# Fitting a minibinder to adenylosuccinate lyase

The binder covers a mostly helical surface of adenylosuccinate lyase from a Bacteroidales bacterium, where hydrophobic patches lie among charged side chains. All structures and binding outcomes here are computed, not measured.

Target sequence: MEKDILIDRLNYIMIKKDCIALAEQFVCMEDGITILFELCQSDNEKLSFHAAWVLENALTSNPDIFSLNLSKIIELIPTIKNSSAQRHFSKLLNIAMSNCSKNIFPKDACELLKNVDMEPIVETCFEWLIDKNSKPAVKAHCMDILLFLTMRYEWIKEELPYVIEHQLIDATLGVENKGRKILYYLKRNFQN

Starting 64-residue binder: METMKEKAQRIGPENLTDEELIELAREGRRSFRAAGRKPKTPTDEQLERFGRYQNGETDEPPDN

Each trial alters the parent sequence, the best binder so far. Substitutions carry forward only where stated.

## Trial 1: K5S/D18V/F50S

Q: Binder Lys5 pairs with target Glu158 and Glu159, Asp18 meets target Ile130, and Phe50 covers target Leu147, Phe148 and Met151. How would you describe the impact of K5S/D18V/F50S?

A: Strongly negative, by prediction. Ser5 loses the salt bridges, Val18 only grazes Ile130, and Ser50 misses Leu147. Lost charge pairing and hydrophobic coverage may both contribute.

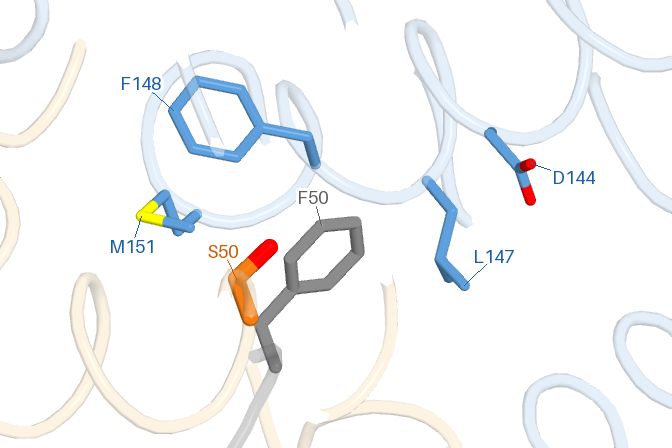
F50S, with the old side chain gray, the new one orange, and target Asp144, Leu147, Phe148 and Met151 blue. In every panel, a dashed line is a polar contact in that particular model; only those that persist from model to model count as bonds in the text.

## Trial 2: E60D

Q: Binder Glu60, in a loop, brushes target Tyr184. What happens to binding with E60D?

A: Predicted binding stays level. Asp60 skims target Tyr184 and Arg188, so shortening this peripheral acid probably matters little.

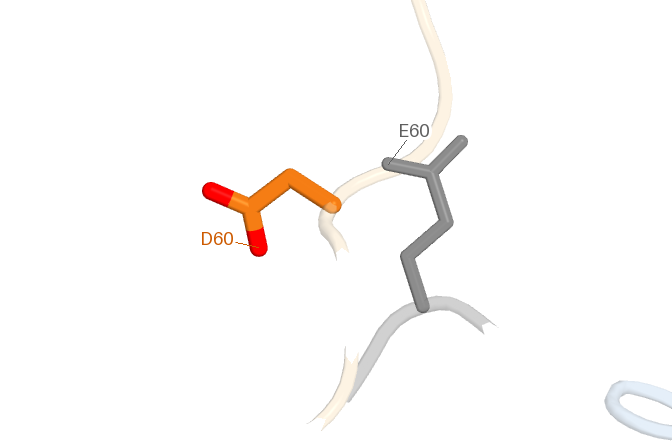
E60D, with the old binder overlaid on the new pose and no target residue close enough to draw.

## Trial 3: D44N

Q: Binder Asp44 forms a salt bridge with target Lys114. Does D44N damage the interface?

A: No, binding is predicted to hold. Asn44 hydrogen-bonds to the same lysine, suggesting the charge is dispensable.

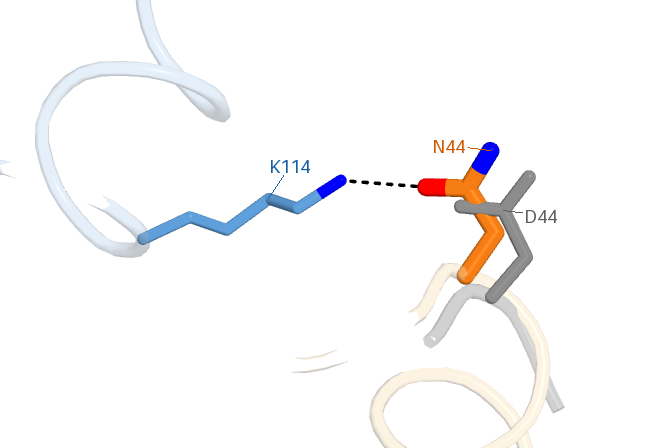
D44N beside target Lys114.

## Trial 4: R37K/E45A/P62I

Q: Binder Arg37 pairs with target Glu154, Glu45 has no stable partner, and Pro62 rests on target Tyr185. What is the impact of R37K/E45A/P62I?

A: Positive, by prediction, and all three join the parent sequence. Lys37 keeps the salt bridge, while Ala45 and Ile62 make no lasting contact. These contacts do not explain the gain.

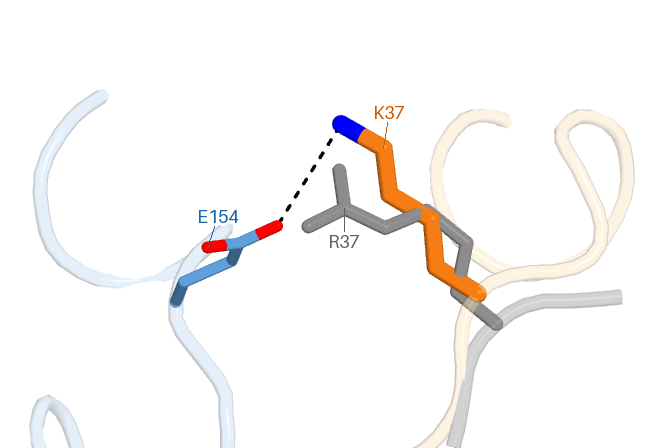
R37K beside target Glu154.

## Trial 5: L16F/F50M/Q54N

Q: Binder Leu16 hydrogen-bonds through its backbone to target His166, Phe50 covers the target's Leu147 patch, and Gln54 meets target Ser98. What happens with L16F/F50M/Q54N?

A: Predicted binding deteriorates. Phe16 keeps the backbone bond and Met50 the patch, but Asn54 leaves Ser98. Losing that contact or the ring at position 50 may be responsible.

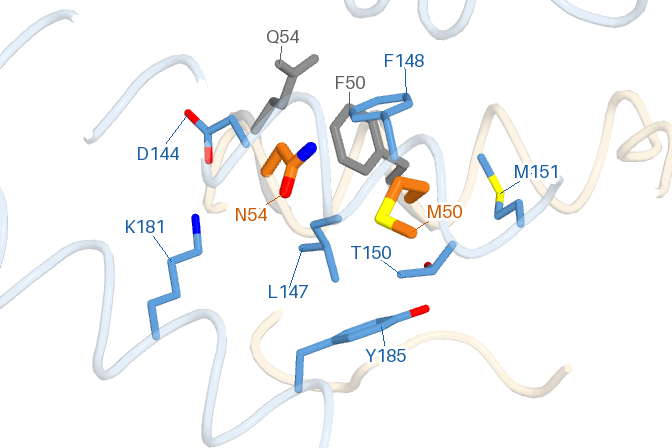
F50M/Q54N near target Asp144, Leu147, Phe148 and Met151.

## Trial 6: D63I

Q: Binder Asp63, in the tail, makes no persistent target contact. Does D63I damage the interface?

A: No, predicted binding benefits, and D63I joins the parent sequence. Ile63 also lacks a partner, but binder Lys40 and Pro42 gain backbone hydrogen bonds to target Arg152 and Lys114, respectively. The effect may be indirect.

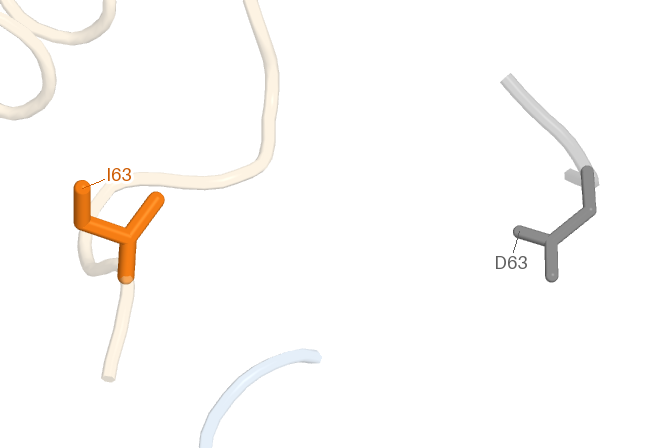
D63I, with the old binder overlaid on the new pose and no target residue within drawing range.

## Trial 7: A25R/D44M/F50L

Q: Binder Ala25 sits against target Phe126, Asp44 pairs with target Lys114, and Phe50 covers its hydrophobic patch. How would you describe the effect of A25R/D44M/F50L?

A: Strongly negative in the prediction. Arg25 pairs with target Glu123 and Glu159, which lose bridges to binder Arg26 and Lys5. Met44 shifts to target Cys100, and Leu50 retains the patch. Competition for charges and the missing ring are plausible causes.

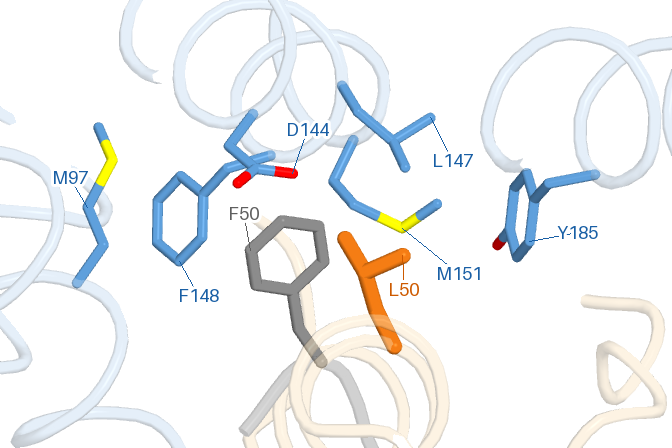
F50L near target Leu147, Phe148, Met151 and Tyr185.

## Trial 8: N55D

Q: Binder Asn55 lightly contacts target Ser98 and Lys102. What happens when the binder carries N55D?

A: Binding is expected to stay level. Asp55 gains a salt bridge to Lys102, perhaps offset by the cost of shedding water.

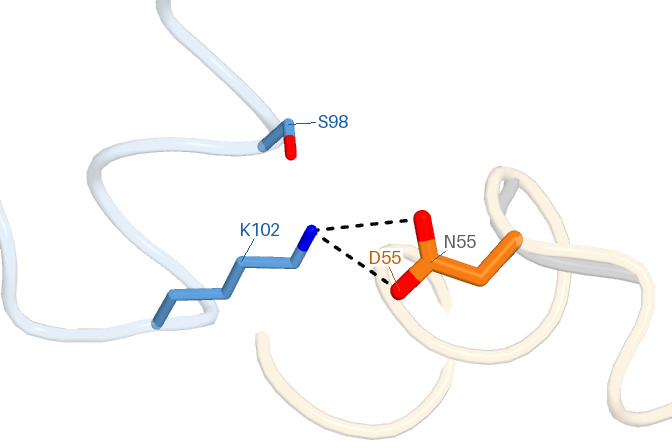
N55D beside target Ser98 and Lys102.

## Trial 9: D44S

Q: Binder Asp44 pairs with target Lys114 but lies near the target's like-charged Glu111. Does D44S harm the interface?

A: No, modelled binding holds. Ser44 hardly reaches Lys114, and removing attraction and repulsion together may balance out.

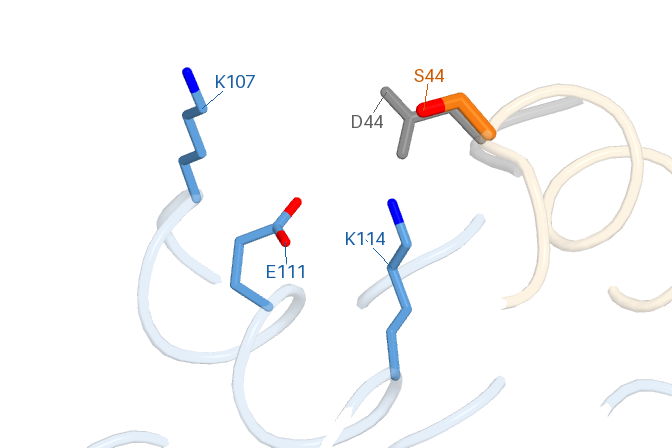
D44S near target Lys107, Glu111 and Lys114.

## Trial 10: L16I/L21K/E48N

Q: Binder Leu16 bonds through its backbone to target His166, Leu21 nestles among target Ile130, Val163 and His166, and Glu48 grazes target Ser101. What is the impact of L16I/L21K/E48N?

A: Strongly negative, as computed. Ile16 loses its bond, Lys21 hydrogen-bonds to His166 but leaves Val163, and Asn48's backbone bonds to Ser101. Placing a charge in a hydrophobic site is a likely cost.

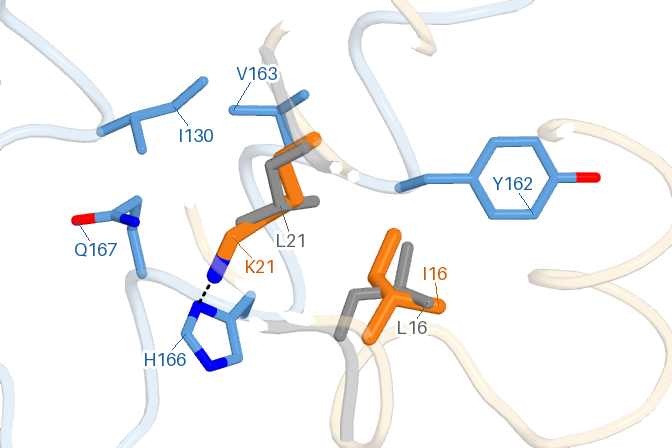
L16I/L21K near target Ile130, Val163 and His166.

## Trial 11: E60L

Q: Binder Glu60 now pairs with target Arg188. What happens to binding with E60L?

A: Predicted binding is about unchanged. Leu60 leans on target Tyr185, possibly compensating for the lost salt bridge.

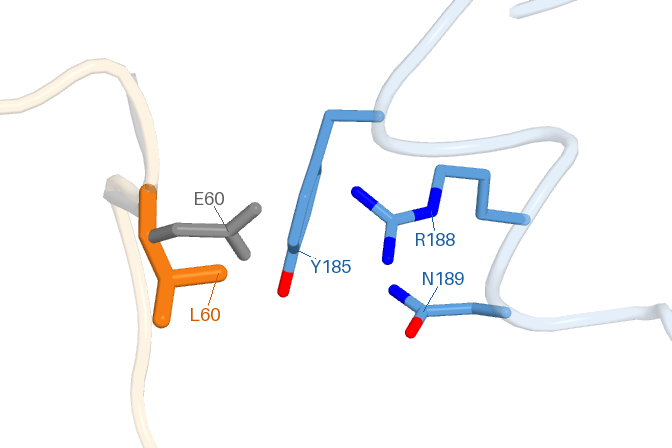
E60L near target Tyr185, Arg188 and Asn189.

## Trial 12: I22L/G28A/F50P

Q: Binder Ile22 meets target Ile130, Gly28 skims target Trp155 and Glu159, and Phe50 covers its patch. Does I22L/G28A/F50P damage the interface?

A: Yes, predicted binding suffers greatly. Leu22 and Ala28 add packing, but Pro50 scarcely reaches the patch. Proline removes the aromatic ring and may also distort the binder's third helix.

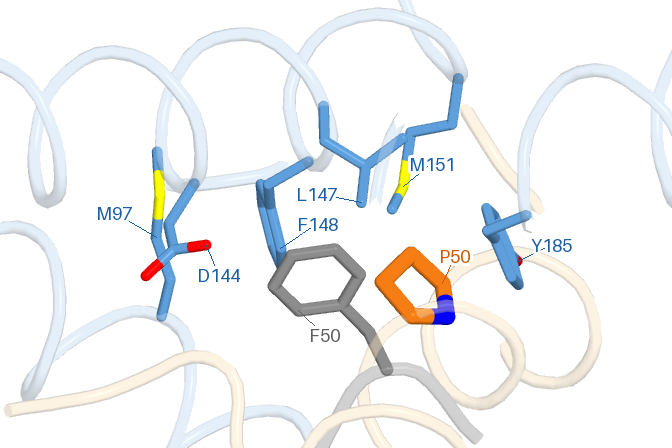
F50P near target Leu147, Phe148 and Met151.

## Trial 13: R29M

Q: Binder Arg29 bridges target Glu119 and Glu123 and lies against target Trp155. How would you describe the impact of R29M?

A: Negligible, by prediction. Met29 contacts target Glu119, Val122, Tyr153 and Trp155, so nonpolar packing apparently can replace the salt bridges.

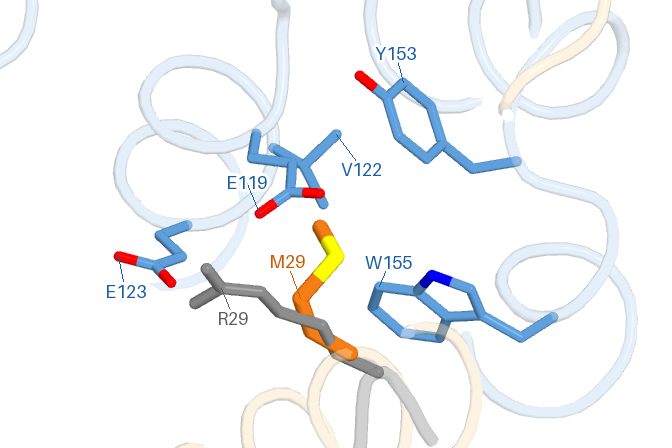
R29M near target Glu119, Val122, Tyr153 and Trp155.

## Trial 14: G51E

Q: Binder Gly51, in the third helix, just reaches target Ser101. What happens with G51E?

A: Modelled binding weakens. Glu51 presses against target Ser101 and Lys102, while binder Pro42 and Asp44 lose their bonds to target Lys114. The added bulk may displace the helix.

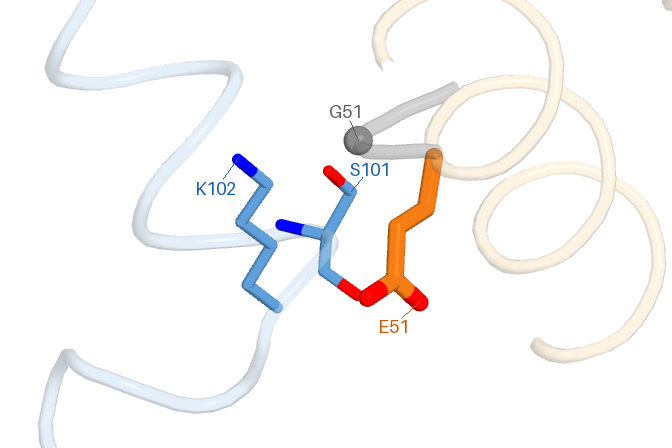
G51E beside target Ser101 and Lys102.

## Trial 15: L21K/A25Q/P61D

Q: Binder Leu21 sits among target Ile130, Val163 and His166, Ala25 meets target Phe126, and Pro61 rests on target Leu147 and Tyr185. Does L21K/A25Q/P61D harm the interface?

A: Yes, predicted binding falls sharply. Lys21 again leaves Val163, Gln25 adds a hydrogen bond to target Glu123, and Asp61 disengages. Polar groups probably suit these nonpolar sites poorly, though their separate effects are unknown.

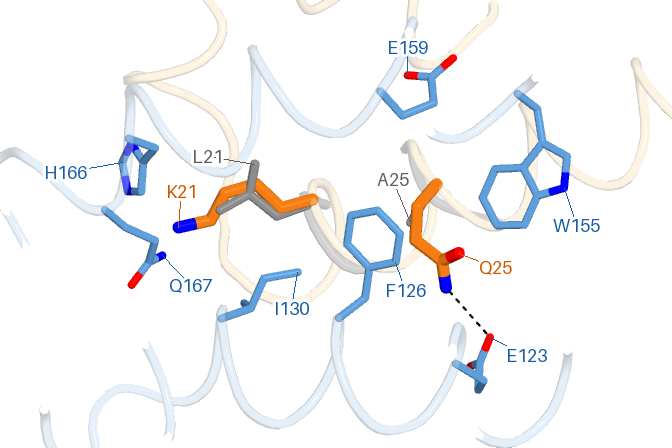
L21K/A25Q near target Glu123, Phe126, Ile130 and His166.

## Trial 16: K5Y/P13V/T41Y

Q: Binder Lys5 bridges target Glu158 and Glu159, Pro13 meets target Tyr162 and Glu165, and Thr41 hydrogen-bonds to target Asn115. What is the effect of K5Y/P13V/T41Y?

A: Negative, as modelled. Tyr5 and Val13 touch only Tyr162, while Tyr41 lies against target Asn115 and Arg152 without the hydrogen bond. Lost polar interactions may explain the decline.

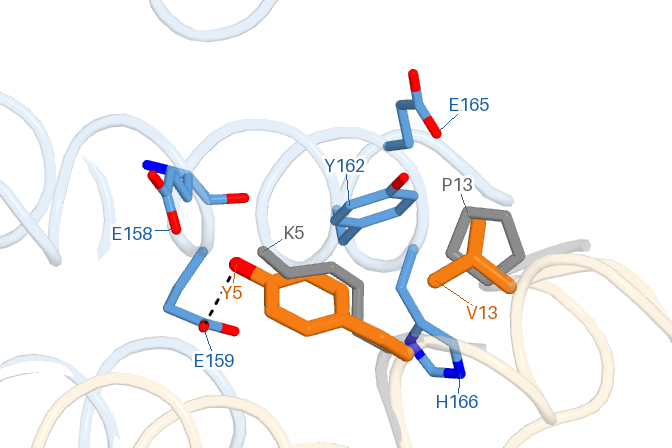
K5Y/P13V near target Glu158, Glu159, Tyr162 and Glu165.

## Trial 17: F32I/K40G/Y53M

Q: Binder Phe32 covers target Glu154 and Trp155, Lys40 pairs with that glutamate, and Tyr53 hydrogen-bonds to target Asp144. What happens with F32I/K40G/Y53M?

A: Predicted binding deteriorates greatly. Ile32 keeps only Trp155, Gly40 keeps only a backbone bond to target Arg152, and Met53 loses Asp144. These losses, plus a more flexible loop, could all contribute.

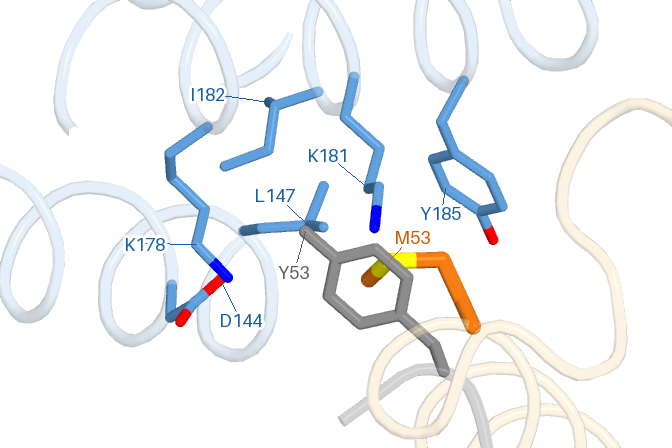
Y53M near target Asp144, Leu147 and Tyr185.

## What this target wants from a binder

The best design carries R37K/E45A/P62I/D63I. It is predicted to bind far better than the start, with a confidently modelled interface.

Final sequence: METMKEKAQRIGPENLTDEELIELAREGRRSFRAAGKKPKTPTDAQLERFGRYQNGETDEPIIN

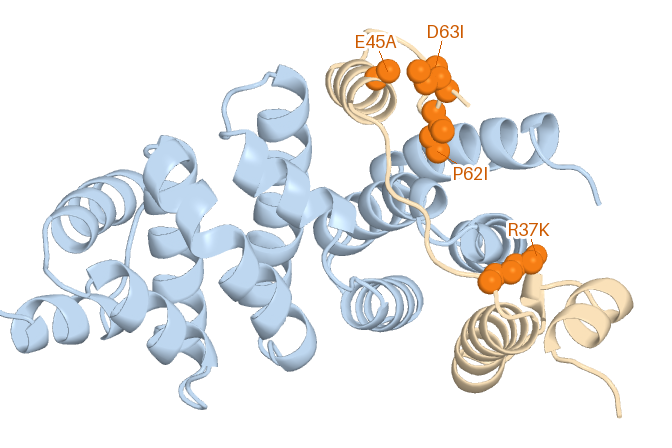
The final complex, with the target pale blue, the binder pale orange and side chains that differ from the start as orange spheres.

The predictions favor nonpolar binder residues on the target's hydrophobic patches: aromatic Phe50 over Leu147, Phe148 and Met151, aliphatic Leu21 against Ile130 and Val163, small Ala25 against Phe126, and Phe32 on Trp155. They also favor positive side chains at binder positions 5, 37 and 40, facing target Glu154, Glu158 and Glu159, and a tyrosine at binder position 53 bonding to target Asp144. These preferences are inferred from contacts and combined substitutions, so none is isolated.

Single substitutions favor isoleucine over aspartate at binder position 63 and glycine over glutamate at 51, while positions 29, 44, 55 and 60 tolerate the changes tried. The predictions argue against charge at 21, long polar side chains at 25 and loss of the aromatic ring at 50.